The starting design is an 80-residue minibinder modelled against a DUF6388 family protein from an unclassified Pseudomonas.

Target: MYGSNNVSQKALLKFIAQRPWIVQQLKALKVRPVDSRAALDDDQVFHISRLIDDEASAAGMASWELMLILESDSPSDLRELQIKAHQELAEMVDMEWHDYCQLNGLDFK

Starting binder: MSESEREKRLEGAQFAKMAAWVFKQAAEKAEEEGESPEEVRMYYDRLETFQSLVEELLREEGDITYEEVKDVVRRVFRRR

Here is the predicted structure of the unmutated complex.
């Protein structure tokens, strides 16, 4: 992985890079233009995150799912990111992986 | 807010979004299966809790930390 950005910032930057019209939407909201050489500020993060939420809702998916799609480099990478995210939540709540998958209707074996 | 703190809040927001998604799925499934209104209400209350945490984590005015989000998730999942 390239290494200087965390996983969430990578998704936000990729979202904008794939959607040139977002530049005008951010400008209309008086949000500072994205500079690929600089980290996003709080105002940029807030507004881009809301736009991601809107697109996810329109596509019938959860916002966190779209974030992982944006972060992924391939379908197999996406599958690994999804498994890791679910495993992290299962660990946090002390749920056996098998039970977690059954509860949530997941088949990751 | 520092760049390191912002990254941690984004990670917390992602985690809170996942927790919200889990409770949304549980609420919808409980409704489909005809579970008690109390059980359904519990899942929707938890959903609202995590949706509120996401907003707080993404606002510059928020005071909650990633570790506090983890503690909330652990308490809510293990309560009753």
């Amino acid at each position: 992985m390239y290494g200087s950005n965390n996983v969430s910032q990578k998704a936000l930057l990729k979202f904008i890079a794939q959607r040139p019209w977002i530049v005008q939407q951010l400008k209309a909201l008086k949000v500072r233009p994205v500079d690929s050489r600089a980290a996003l500020d709080d105002d940029q993060v807030f507004h881009i995150s809301r736009l991601i939420d809107d697109e996810a809702s329109a596509a019938g998916m959860a916002s966190w799912e779209l974030m992982l799609i944006l972060e992924s480099d391939s379908p197999s990478d996406l599958r690994e990111l999804q498994i890791k995210a679910h495993q992290e939540l299962a660990e946090m709540v002390d749920m056996e992986w098998h039970d977690y998958c059954q509860l949530n209707g997941l088949d990751f074996k | 807010m520092s760049e390191s703190e912002r990254e941690k809040r984004l990670e917390g927001a992602q985690f809170a979004k996942m927790a919200a998604w889990v409770f949304k799925q549980a609420a919808e499934k409980a409704e489909e299966e005809g579970e008690s209104p109390e059980e359904v209400r519990m899942y929707y209350d938890r959903l609202e809790t995590f949706q509120s945490l996401v907003e707080e984590l993404l606002r510059e005015e928020g005071d909650i930390t990633y570790e506090e989000v983890k503690d909330v998730v652990r308490r809510v999942f293990r309560r009753r």

The binder's first helix lies against the target's W64, H86 and nearby residues. Its third helix meets target residues 92 to 94, and its N-terminal loop reaches target residues 39 to 45. All structures and binding outcomes here come from a prediction model; none is measured. Each round makes replacements in the running best and is compared with it.

Round 1. Binder K17, in the first helix, forms a salt bridge with target D53. What does K17->L do?

Result: Computed binding goes down, and the model cannot place the binder reliably. Leucine cannot pair with a charge, so this site may need a polar side chain.

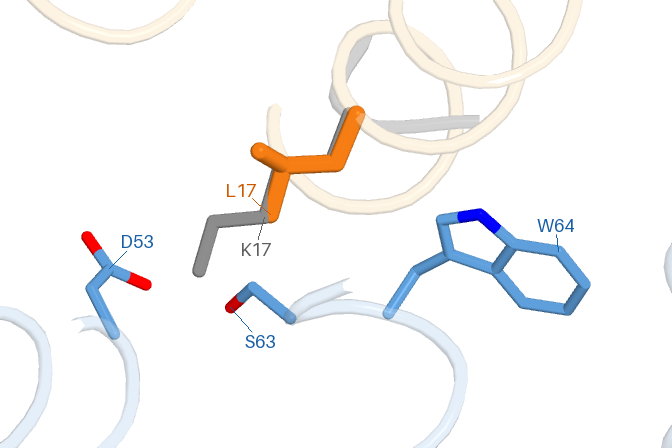
K17->L overlaid on the earlier pose, with the old side chain gray, the new one orange and target D53, S63 and W64 blue. Dashes in these pictures mark polar contacts in a single prediction; the text counts only contacts that most of the models share.

Round 2. Binder M18, in the first helix, rests against target W64, A85 and H86. How does M18->N fare?

Result: It scores below the running best, with no dependable placement. Asparagine is probably too short and polar for this largely nonpolar patch.

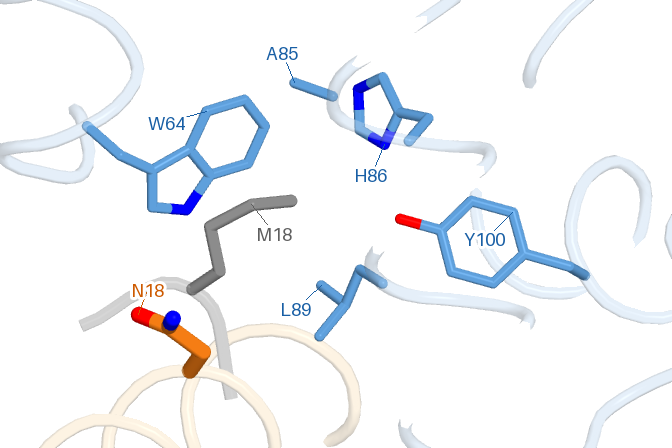
M18->N near target W64, A85, H86 and L89.

Round 3. Binder W21, a helical turn further on, contacts target A62, W64 and H86. What follows from W21->F?

Result: Computed binding falls and the placement becomes uncertain. Phenylalanine is aromatic too, but may cover too little surface.

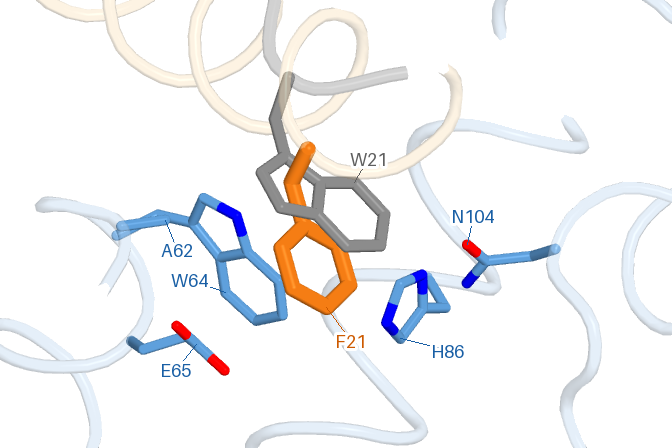
W21->F near target A62, W64 and H86.

Round 4. Binder E3, in the N-terminal loop, touches target A39. What is the effect of E3->I?

Result: The two designs score about level, and E3 stays. Isoleucine only grazes target D42, and binder R6 and Q14 lose hydrogen bonds to the target's backbone. Position 3 seems to matter little.

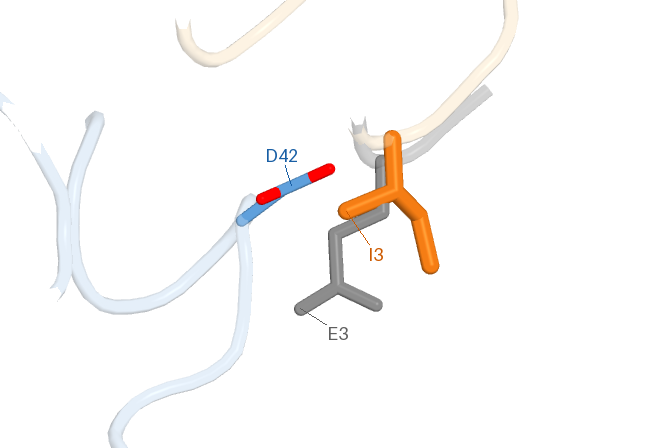
E3->I near target D42, with the old binder overlaid on the new pose.

Round 5. Binder L10, in the same loop, contacts target V45, while second-helix L58 skims V45, F46 and S49. How do L10->Y and L58->Q fare together?

Result: The pair scores below the running best and yields no trustworthy pose. Both add polar groups, but their effects cannot be separated.

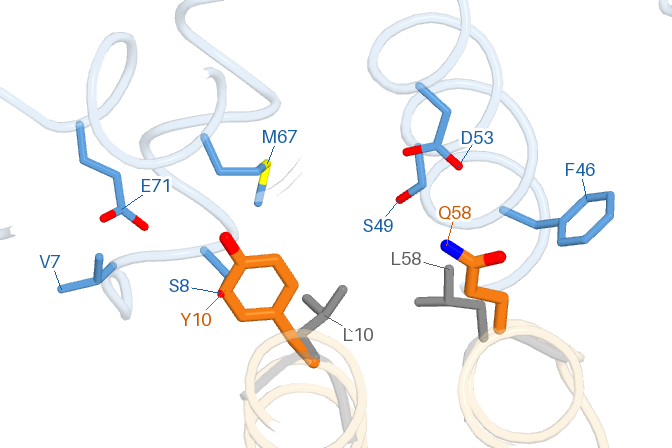
L10->Y and L58->Q overlaid on the earlier pose, near target V7, F46, S49 and M67.

Round 6. Binder V22, in the first helix, touches target N104, and L58 has only its glancing contacts. What happens with V22->F and L58->F?

Result: Computed binding goes up, and both replacements carry forward. The binder repositions: F22 meets target L89, V93, M95, Y100 and L103, F58 meets Y2, and the N-terminal loop loses contacts around target residues 39 to 41. Filling a hydrophobic pocket with F22 is a plausible cause, though neither replacement is tested alone.

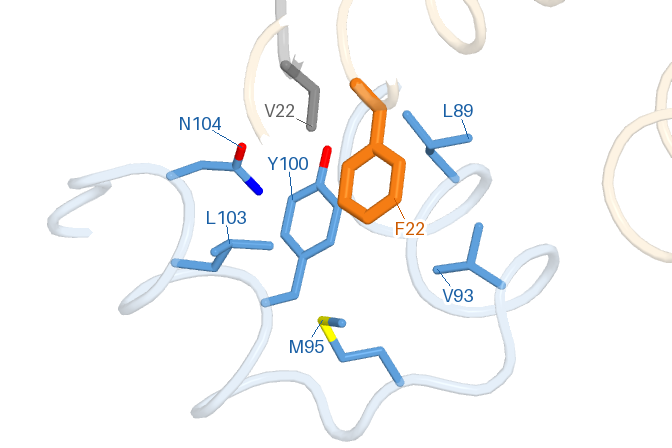
V22->F among target L89, V93, M95, Y100 and L103.

Round 7. Binder F15, in the first helix, and Y66, in the third, both contact target M92; Y66 also hydrogen-bonds to target E88. What do F15->L and Y66->I do?

Result: The variant scores below the running best. L15 still reaches M92, but I66 only brushes E88, and binder W21 and F77 lose contacts. Removing either ring, or the tyrosine hydroxyl, could be responsible.

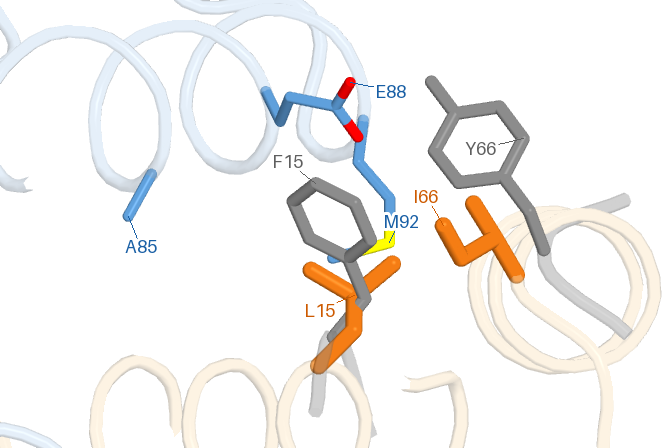
F15->L and Y66->I near target A85, E88 and M92.

Round 8. Binder R74, in the third helix, now lightly touches target E91 and M92. How does R74->K compare?

Result: It scores above the running best and is kept. K74 settles against M92, and binder K8 gains contact with target L81. The slimmer lysine may fit better while preserving the charge.

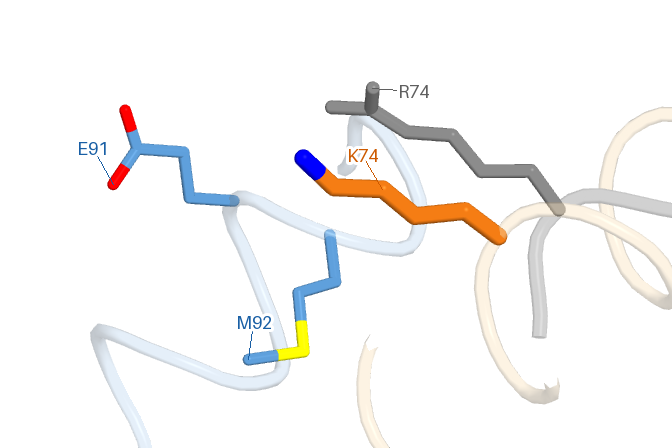
R74->K beside target E91 and M92.

Round 9. Binder G12, early in the first helix, grazes target N6. What comes of G12->A?

Result: Computed binding goes down. Alanine finds no lasting partner, and the binder moves, with K8 leaving target L81 and L10 leaving W64 and L68. Glycine may allow a close approach or backbone shape that a methyl group hinders.

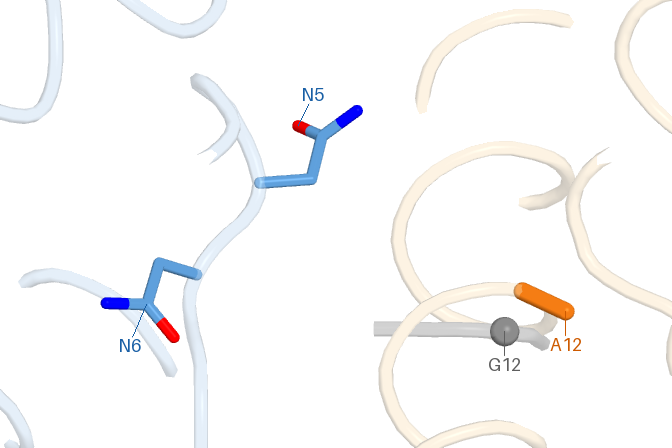
G12->A near target N5 and N6.

Round 10. Binder L10 now lies against target W64 and L68, while Y66 meets E88 and M92. What about L10->W with Y66->F?

Result: The pair scores far below the running best. The binder shifts, with W10 contacting target N6, V7, S8 and E71 instead. F66 keeps M92 but cannot hydrogen-bond to E88. Excess bulk at 10, the missing hydroxyl at 66, or both may explain the drop.

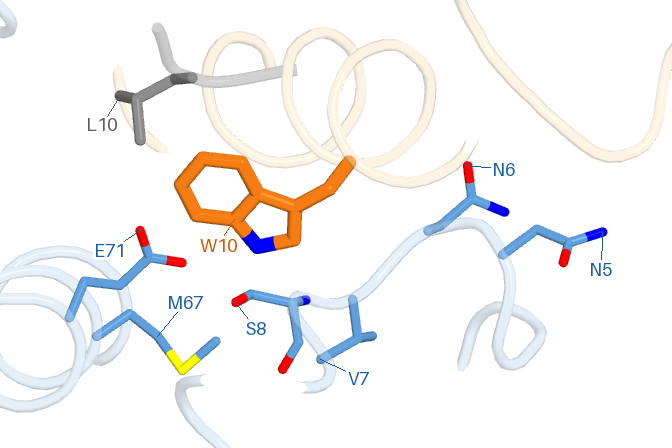
L10->W near target N6, V7, S8 and E71, with the old binder overlaid on the new pose.

Round 11. Binder K70, in the third helix, contacts target M92. What does the charge reversal K70->E do?

Result: Computed binding rises, so E70 carries forward. It touches M92 just as lysine does, and the contacts do not explain the gain.

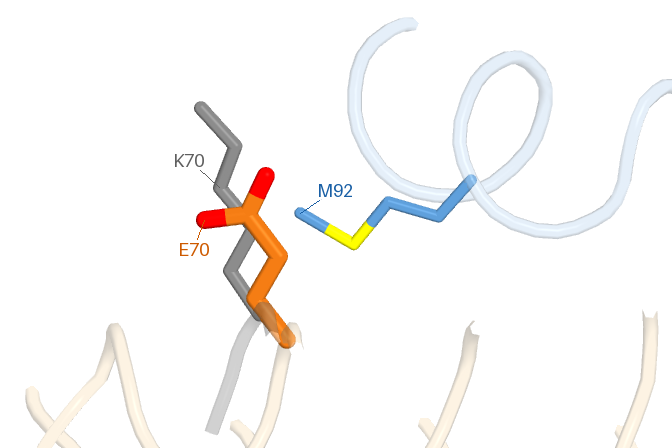
K70->E beside target M92.

Round 12. Binder A19, in the first helix, skims target L89, and third-helix V73 skims L89, M92 and V93. How do A19->F and V73->M fare?

Result: They score below the running best. F19 contacts all three target residues, while M73 only brushes M92 and V93. The binder moves, losing the K8 and L10 contacts with target D77, L81 and W64. The added bulk may wedge it out of position.

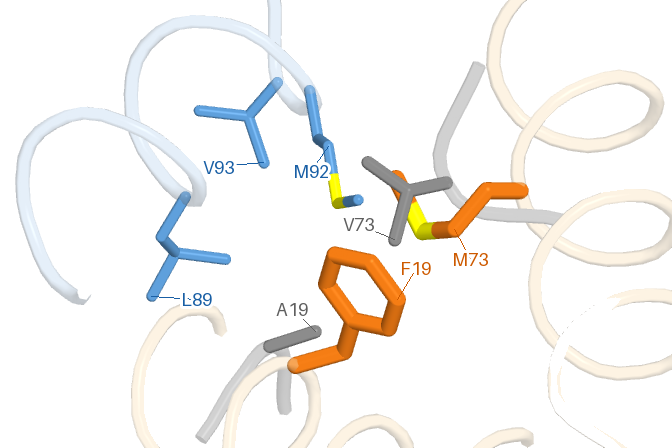
A19->F and V73->M near target L89, M92 and V93.

Round 13. Binder I64, in a loop, grazes target N6, and E70 contacts M92. What follows from I64->K and E70->K?

Result: Computed binding drops sharply. K70 forms a salt bridge with target E88, but K64 has no stable partner, and the displaced binder again loses K8 and L10 contacts. Undoing round 11 likely accounts for some of the fall, and K64 may add to it.

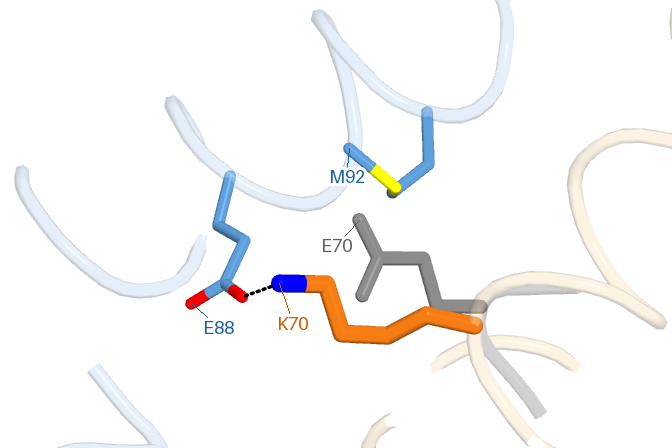
E70->K near target E88 and M92.

Round 14. Binder R9, in the N-terminal loop, has no persistent target contact. What is the effect of R9->K?

Result: It scores above the running best and is adopted. K9 merely brushes target E71, but binder E11 gains contact with S8, and A13 meets Y2 and forms a backbone hydrogen bond with N6. The benefit is probably indirect. It comes despite the loss of binder K17's bridge to target D53, so that particular pairing appears dispensable.

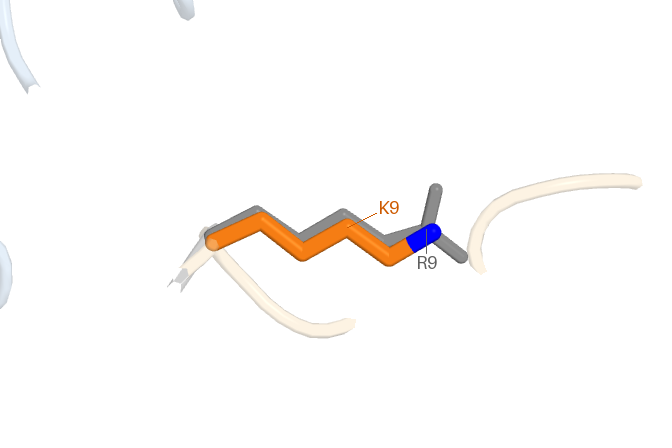
R9->K, with no target residue close enough to be drawn.

Round 15. Binder Q25, in the first helix, lightly touches target N104. How does Q25->R compare?

Result: Computed binding goes down. R25 hydrogen-bonds to the backbone of target L103, but binder A13 loses its contacts with Y2 and N6. The new bond may not make up for that loss.

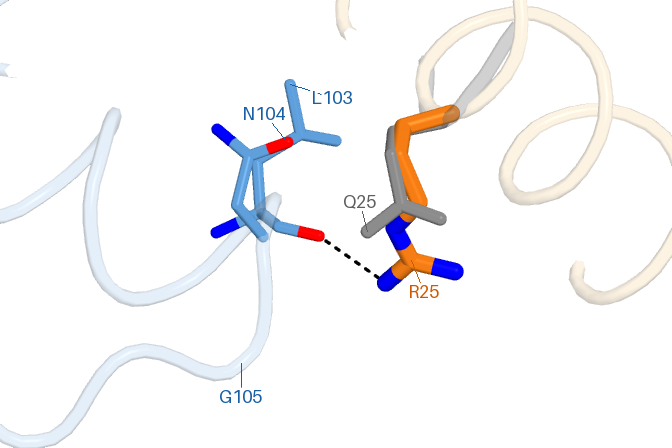
Q25->R near target L103, N104 and G105.

Round 16. Binder Q14, in the first helix, contacts target S63, W64 and M67 and hydrogen-bonds to W64's backbone. Binder M18 meets W64, A85, H86 and L89. What do Q14->Y and M18->L do?

Result: The pair scores far below the running best, with no reliable placement. Tyrosine may crowd the backbone site, or branched leaucine may fit less well than flexible methionine.

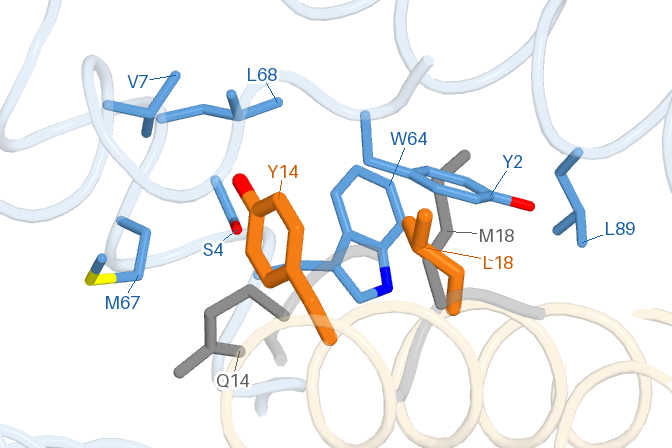
Q14->Y and M18->L near target W64, M67, L68 and L89.

Round 17. Binder F15 rests against target M92. What happens with F15->I alone?

Result: It scores below the running best. I15 still touches M92, but binder L10 moves from target W64 and L68 to A85 and E88. Consistent with round 7, the flat ring may seat the helix better than an aliphatic side chain.

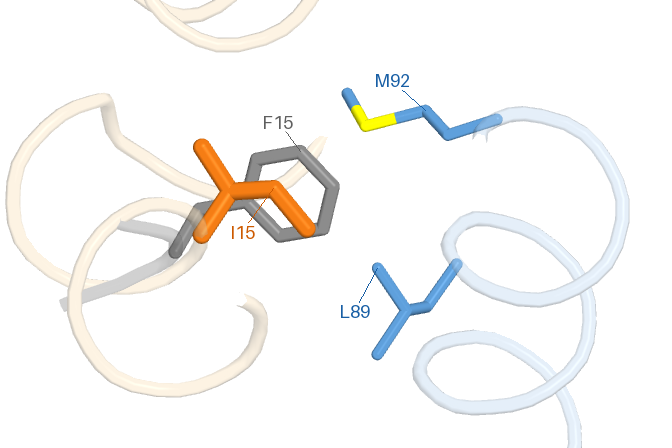
F15->I near target L89 and M92.

The best design overall comes from round 14 and carries R9->K, V22->F, L58->F, K70->E and R74->K. It scores far above the start, with a confidently predicted interface.

Final binder: MSESEREKKLEGAQFAKMAAWFFKQAAEKAEEEGESPEEVRMYYDRLETFQSLVEELFREEGDITYEEVEDVVKRVFRRR

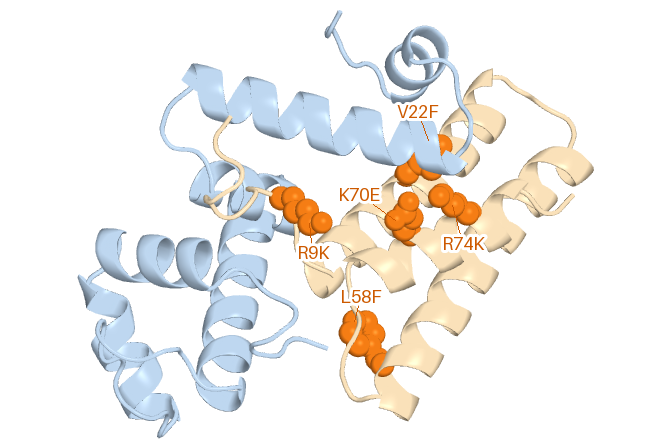
The final complex, with the target pale blue, the binder pale orange and the changed side chains as orange spheres.

The predictions favor a first helix with a hydrophobic face: binder M18 and W21 against target W64 and H86, F15 against M92, and F22 in the pocket around L89, V93 and Y100. Binder L10 adds contact with target W64 and L68, though its replacements are tested only in pairs.

Around this core, the favored design places polar side chains: binder Q14 bonds to the backbone of target W64, K17 to Y2 and Y66 to E88, while K8 pairs with D73 and D77. The model also prefers lysine at binder positions 9 and 74, glutamate at 70 and glycine at 12.

The predictions disfavor smaller side chains at 15, 18 and 21, leucine at 17, arginine at 25, and combined bulk at 19 and 73. An extra hydrogen bond or salt bridge does not ensure better computed binding when contacts elsewhere are lost.